A minibinder for Eimeriidae RNA polymerase III subunit RPC8

The binder covers a surface of RPC8 built mainly from strands and loops, where aromatic and small hydrophobic side chains lie among polar and charged ones. The target is a subunit of DNA-directed RNA polymerase III from Eimeriidae, and the sequence may represent just one domain.

Target sequence: MFIVSALKDTLSVQPSLQGRPLEPVLREAIALKYTNKVLRGLGLFVCLYEITEVEGAAILPATGSSRYNVCFKAVIFRPFVGEVLQGTVCESSSSGIAVDLNFFKDVKIPASNLREPKACEETATAGNIAATGFSAAADGKGPMAAAIWSWCFEGHRLTYDLGAPIRFRVTDVIFAREEAQKKFTLVASEESYVPPMVVIGEANADGLGMLSWWQ

Starting binder: DRKVKKKIKKLKEEMKDDHVGAEDLKGKGIVVFYNEDDINFFLTYEEAYEYLKEIYKEWKKSQ

Here is the predicted structure of the unmutated complex.
């Protein structure tokens, strides 16, 4: 699920930092710029692997900042199609299940990718939902369940439980279009969020789905 | 745990120059790597330390 990728960038170093050893300063600059950023077509920048080359400095007259051309390798989260991953069910709705990998949250298992025979029970049924509102799930398993999915196996209903570990196979990795990516990086507001990368999964084969099913 | 963090740091320093890293993702877990082909994620420092100890044992045998 992790790869190492070679990157190049031009980094600025403030005058107040120029008395320090260069490599630690550039490592910090890379971390500040790239940590938790999705690089379009590549994946999520997790951390720096190593700095491989640093070329020259140019001093900017207006600010006194130094600019460096830096070649470096980075640890990137980029799962392969067909790769089996494990996470925690964090959201469930009529459209499917969301999975949390702790460091990355834009993982979706569409309803169509859940194991057959399946059932969906909307939590907005009857007066119980009207009495409780949106503050908690109907079964008390967390706030993010609009519907509960289950796999129907040998007369049993095996639920996809919020907060429990789930195993899934990656079917696709989708990057937002360049326009949407630019909007995401330019907007500091939380009002409009478009995920820059989404991992699509399936839980429709033996050994996939809730870990508790295969104990 | 600060104690486990110190142990991790000490092992990294001893294996300096072997492309060993252990990076805390700001409380979201730890990435441990040993070269470009051995990269793993752990929820706790103890799990990361146990993994790094196995790397250290293999590294030490190769010395």
């Amino acid at each position: 699920m992790f790869i190492v990728s070679a990157l190049k960038d031009t980094l600025s170093v403030q005058p107040s930092l120029q008395g320090r050893p260069l490599e630690p300063v550039l490592r910090e600059a890379i971390a500040l710029k790239y940590t938790n950023k999705v690089l379009r077509g590549l994946g999520l920048f997790v951390c720096l692997y190593e700095i491989t080359e640093v070329e020259g400095a140019a001093i900017l007259p207006a600010t006194g900042s130094s600019r460096y051309n830096v070649c470096f390798k980075a640890v990137i989260f980029r799962p392969f199609v067909g790769e089996v991953l494990q996470g925690t069910v964090c959201e469930s709705s009529s459209s499917g299940i969301a999975v949390d990998l702790n460091f990355f949250k834009d993982v979706k298992i569409p309803a169509s990718n859940l194991r057959e025979p399946k059932a969906c029970e909307e939590t907005a049924t009857a007066g119980n939902i009207a009495a409780t509102g949106f503050s908690a799930a109907a079964d008390g398993k967390g706030p993010m369940a609009a519907a509960i999915w289950s796999w129907c196996f040998e007369g049993h209903r095996l639920t996809y439980d919020l907060g429990a570990p789930i195993r899934f196979r990656v079917t696709d990795v989708i990057f937002a279009r360049e326009e949407a990516q630019k909007k995401f990086t330019l907007v500091a507001s939380e009002e409009s969020y478009v995920p820059p990368m989404v991992v699509i999964g399936e839980a429709n084969a033996d050994g996939l789905g809730m870990l508790s099913w295969w104990q | 745990d600060r104690k486990v963090k110190k142990k991790i740091k000490k092992l990294k320093e001893e294996m300096k120059d072997d492309h060993v890293g252990a990076e805390d993702l700001k409380g979201k877990g730890i990435v441990v790597f040993y070269n470009e082909d051995d990269i793993n994620f752990f929820l706790t420092y103890e799990e990361a330390y146990e993994y790094l100890k196995e790397i250290y044992k293999e590294w030490k045998k190769s010395q």

All structures and outcomes here are computational predictions, assessed at the interface and not measured. Each variant is made from the current lead, initially the starting binder, and every swap is in the binder.

1. With tyrosine in place of Trp59, the binder is predicted to hold the target about as tightly. Neither aromatic side chain keeps a contact with the target from this position in the second helix, which probably explains the indifference. The current lead stays.

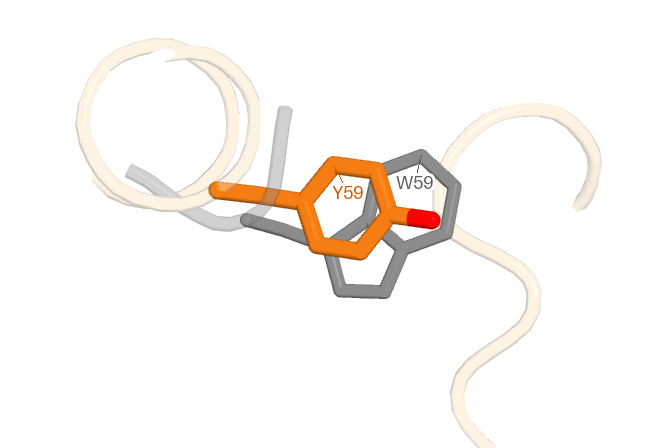
Tyrosine in place of Trp59, with the old side chain gray and the new one orange; target residues are blue in close-ups, but none is near enough here. Here and below, any dashes link polar atoms that lie close in one sampled model; a bond that most other predictions lack is treated as absent in the text.

2. When methionine in place of Leu11, lysine in place of Glu13 and asparagine in place of Asp38 are introduced, the modelled complex is about as tight. The first two lie in the first helix and the last in the third strand, none engaging the target before or after. Binder Lys28 loses its backbone hydrogen bond to target Asn102 at no evident net cost. The swaps are not kept.

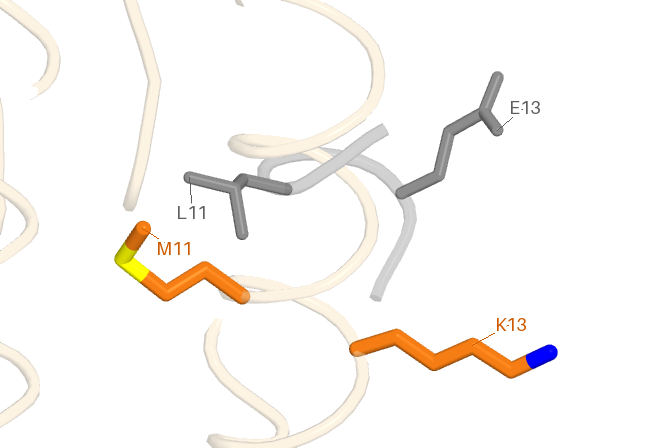
Methionine in place of Leu11 and lysine in place of Glu13, with no target residue close enough to draw.

3. For the variant with tryptophan in place of Glu36, the interface is predicted to bind far worse. From its loop, the glutamate rests against target Val4 and Tyr49, makes a backbone hydrogen bond to that tyrosine and forms a salt bridge with target Lys73. The variant cannot be placed reliably on the target, so its contacts are unknown. Lost charge, added bulk or both could be responsible, and Glu36 stays.

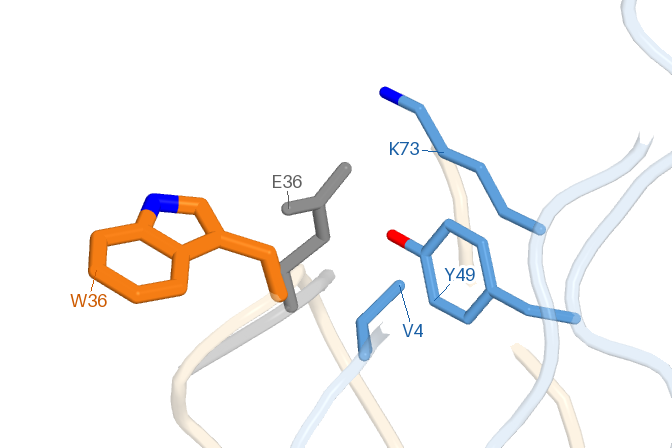
Tryptophan in place of Glu36, with target Val4, Tyr49 and Lys73.

4. Here aspartate in place of Leu25, aspartate in place of Phe33 and isoleucine in place of Phe41 are examined. Predicted binding is greatly diminished. The original residues sit one on each strand: Leu25 meets target Val46, Phe33 meets target Tyr49 and Val75, and Phe41 meets target Phe2, Asn102 and Phe103. No dependable binding arrangement emerges for the variant. Burying carboxylates on a hydrophobic patch is likely costly, as is losing broad aromatic surfaces, but no single swap can be blamed. All are dropped.

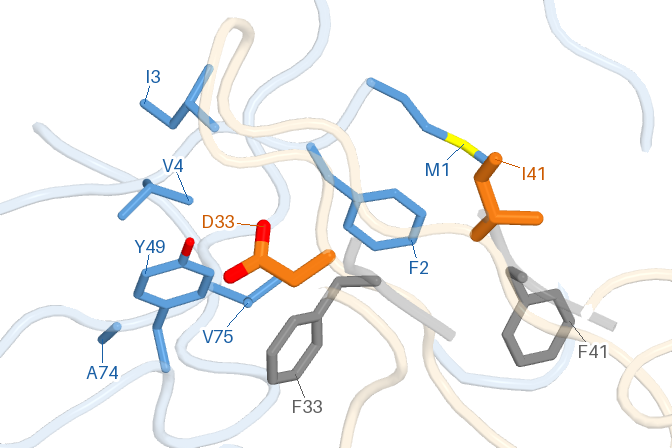
Isoleucine in place of Phe41 and aspartate in place of Phe33, overlaid on the earlier design's pose, with target Met1, Phe2, Ile3, Val4, Tyr49, Ala74 and Val75.

5. With phenylalanine in place of Val31, the binder is predicted to bind less tightly. This second-strand valine touches target Val46, and the ring also reaches target Phe2 and Phe103. Binder His19 gains a hydrogen bond to the backbone of target Tyr49 and packing against target Glu50, while binder Lys28 loses its hydrogen bond to target Asn102. The added contacts bring no net benefit, perhaps because the ring crowds a spot that valine already fits. Val31 stays.

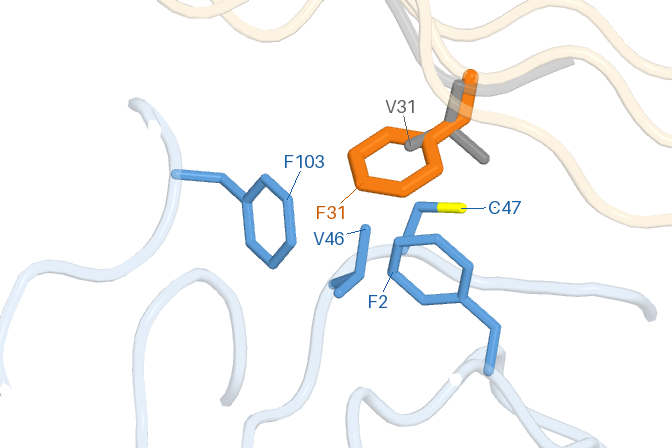
Phenylalanine in place of Val31, with target Phe2, Val46, Cys47 and Phe103.

6. When leucine in place of Glu36 is introduced, the computed complex is much weaker. Leucine could in principle lie against target Val4 and Tyr49, but it cannot pair with target Lys73, and the variant's placement is uncertain. Since leucine is far smaller than tryptophan, bulk alone now seems an unlikely explanation at this loop position. The swap is discarded.

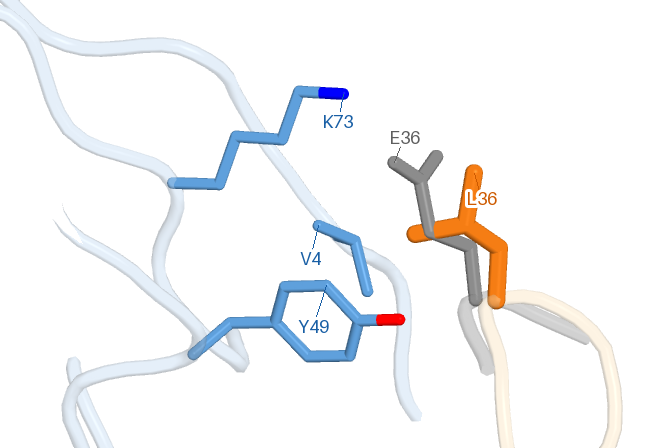
Leucine in place of Glu36, with target Val4, Tyr49 and Lys73.

7. For the variant with lysine in place of Tyr51, the interface is predicted to bind better. Neither residue has a lasting contact with the target from the second helix, so the contacts do not explain the gain. This variant becomes the current lead.

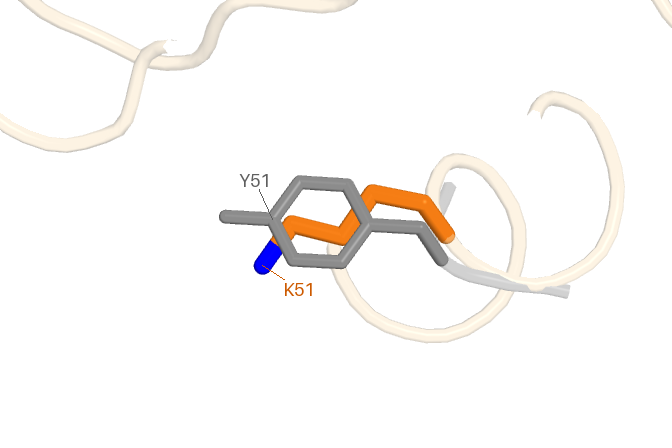
Lysine in place of Tyr51, with no target residue within drawing range.

8. Here isoleucine in place of Glu36 is examined. Modelled binding is sharply diminished by it. Isoleucine still lies against target Val4 and Tyr49, but the backbone hydrogen bond to that tyrosine and the salt bridge to target Lys73 are gone. This suggests that the loop depends on its polar interactions, and that hydrophobic contact cannot stand in for them. Glutamate is retained.

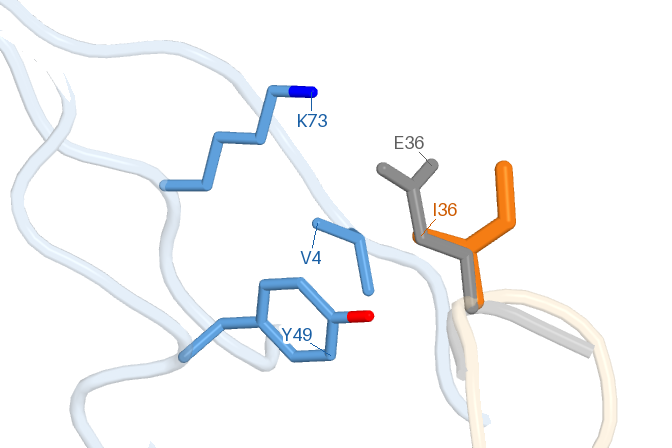
Isoleucine in place of Glu36, with target Val4, Tyr49 and Lys73.

9. With proline in place of Lys16, the binder is expected to bind about as tightly. Proline restricts the backbone, but this loop position has no stable target contact either way. The hydrogen bond from binder Lys28 to target Asn102 disappears again, suggesting that it contributes little. The current lead is unchanged.

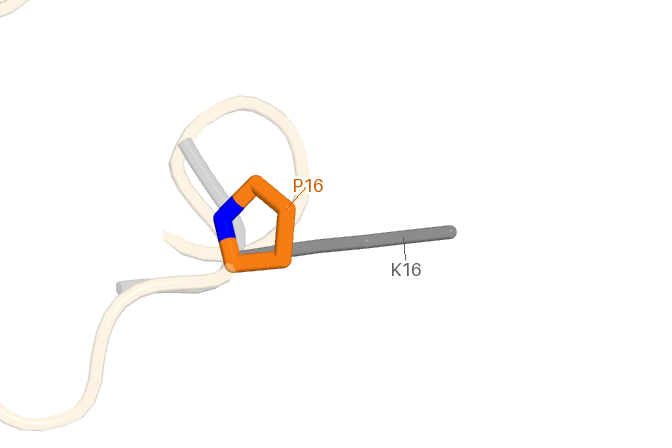
Proline in place of Lys16, with no target residue near enough to show.

10. When methionine in place of His19, arginine in place of Phe33 and asparagine in place of Glu36 are introduced, the predicted complex is far weaker. All three original residues touch target Tyr49, and His19, in a loop, also hydrogen bonds to target Glu50. The variant yields no trustworthy placement. Losing the charge that pairs with target Lys73 fits the other Glu36 results, though removing the histidine or putting arginine by target Val75 could also hurt. The effects cannot be separated, and none of the swaps is kept.

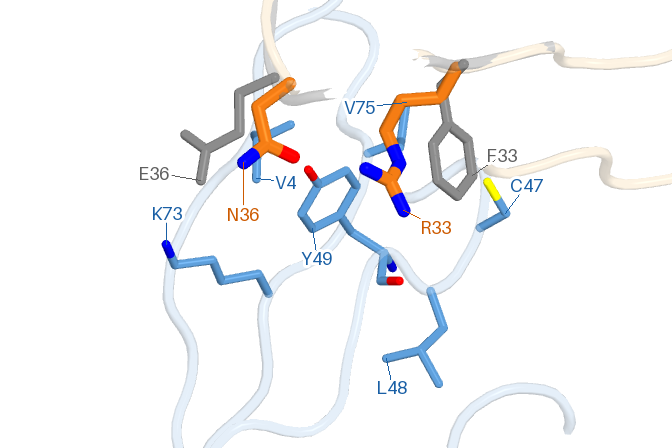
Asparagine in place of Glu36 and arginine in place of Phe33, overlaid on the earlier design's pose, with target Val4, Cys47, Leu48, Tyr49, Lys73 and Val75.

11. For the variant with tyrosine in place of Val31, the modelled interface binds far worse. Valine sits against target Val46, whereas the tyrosine variant has no convincing position on the target. As with phenylalanine, the ring may be too large, and a hydroxyl in hydrophobic surroundings could explain the steeper loss. Valine remains.

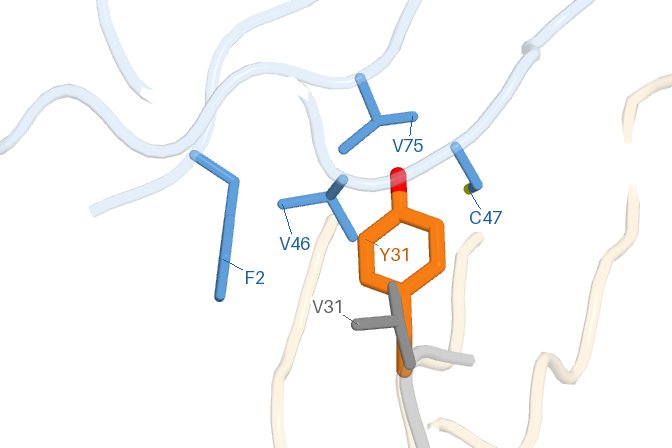
Tyrosine in place of Val31, with target Phe2, Val46, Cys47 and Val75.

12. Here glycine in place of Asp1 is examined. Predicted binding is essentially unaffected. The binder's first residue makes no persistent target contact with or without its acidic side chain, and the swap is left out.

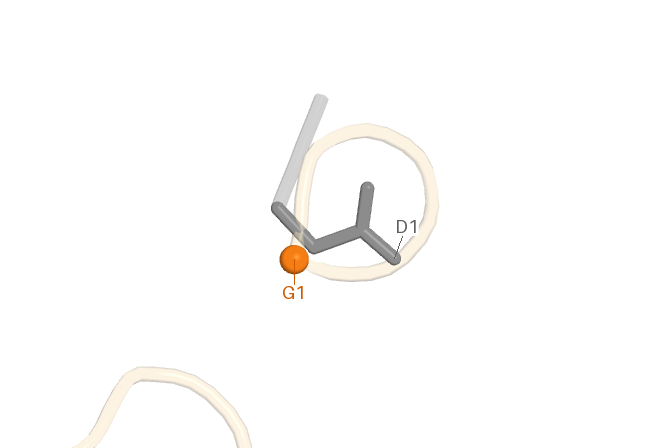
Glycine in place of Asp1, with no target residue close enough to draw.

13. With lysine in place of Leu43, the binder is predicted to bind more tightly. Both side chains lean on target Asn102 from a loop. Binder Lys28 trades its hydrogen bond to that asparagine for packing against it, and binder Phe33 gains contact with target Cys47. Lysine may suit this polar neighbour because it offers a hydrocarbon stem with a water-friendly tip, although the shifts elsewhere could also contribute. This becomes the current lead, with Lys51 carried along.

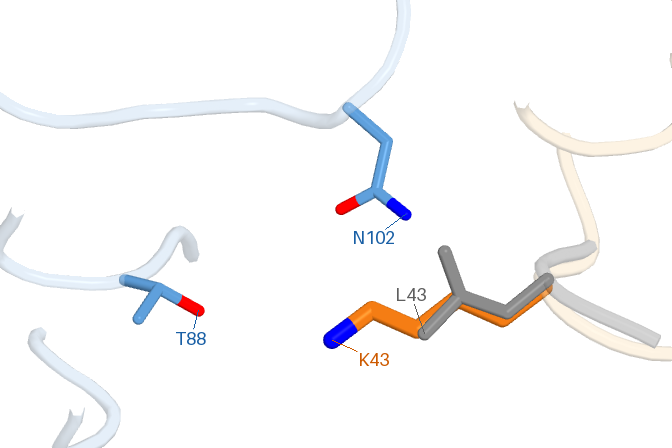
Lysine in place of Leu43, with target Thr88 and Asn102.

14. When leucine in place of Ile8, proline in place of Lys16 and glutamine in place of Lys53 are introduced, the computed complex is tighter. The positions lie in the first helix, a loop and the second helix, and none engages the target before or after, leaving the gain unexplained by contacts. Proline alone makes little difference on an earlier lead, but its share here is unknown. All three swaps enter the current lead.

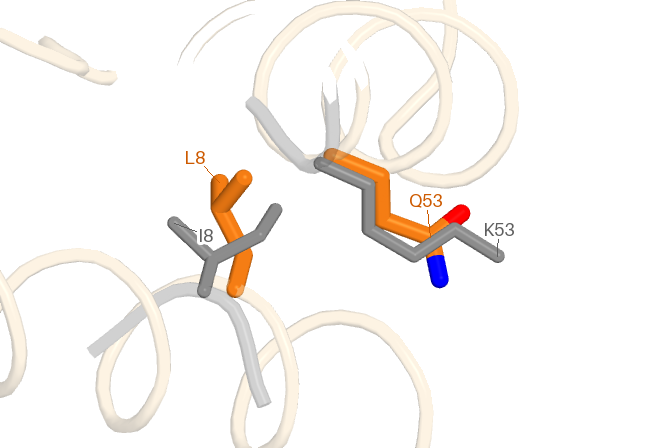
Leucine in place of Ile8 and glutamine in place of Lys53, with no target residue within drawing range.

15. For the variant with glycine in place of Asp1, now on the updated lead, the interface is predicted to bind much the same. The terminal residue again has no regular partner on the target in either form. Asp1 stays.

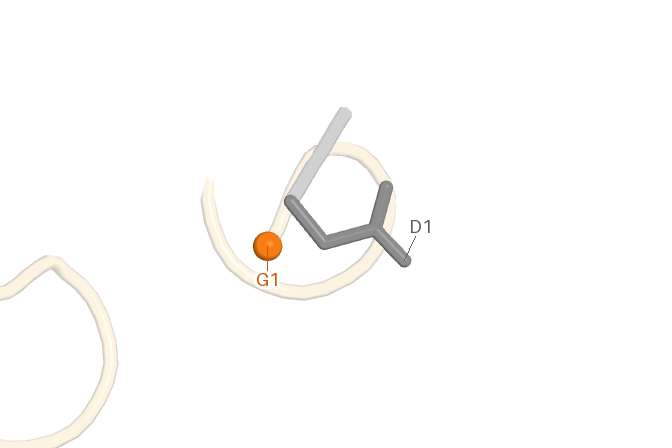
Glycine in place of Asp1, with no target residue near enough to show.

16. Here lysine in place of Glu13 is examined alone. Computed binding is practically unaffected. Neither side chain holds a target contact from the first helix, which probably explains why reversing the charge matters so little. The current lead stands.

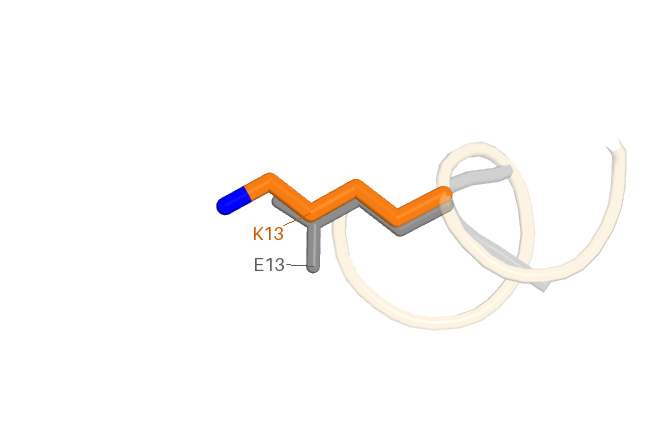
Lysine in place of Glu13, with no target residue close enough to draw.

The best design is variant 14, carrying Leu8, Pro16, Lys43, Lys51 and Gln53. It is predicted to bind far better than the starting binder, and its interface is modelled with confidence.

Final binder: DRKVKKKLKKLKEEMPDDHVGAEDLKGKGIVVFYNEDDINFFKTYEEAYEKLQEIYKEWKKSQ

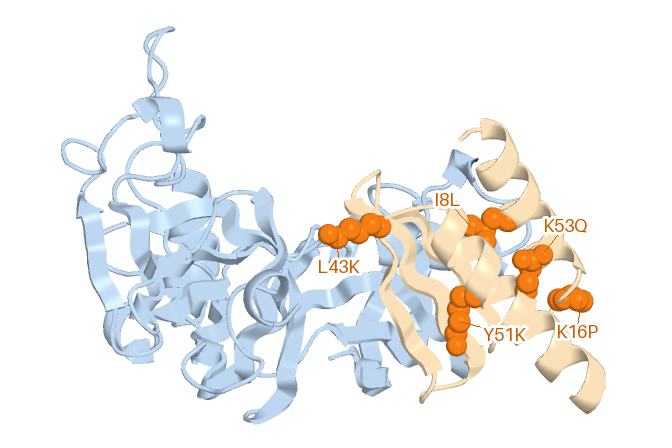
The whole final complex, with the target pale blue, the binder pale orange and the side chains that differ from the start as orange spheres.

The predictions favor a hydrophobic strand face, made of binder Leu25, Val31, Phe33, Ile39 and Phe41, over target Phe2, Val46, Tyr49, Val75 and Phe103. They prefer a compact valine at binder position 31, glutamate at 36 to pair with target Lys73, and lysine over leucine at 43 beside target Asn102. In the final model, binder His19 also hydrogen bonds to target Glu50, and binder Asp18 pairs with target Arg27 despite the like charges of target Glu23 and Glu50 nearby, though neither binder position is tested alone. Swaps outside the contact surface can help too. The predictions argue against uncharged replacements for binder Glu36, aromatic rings at position 31 and, on the evidence of combined swaps only, charged residues within the hydrophobic face.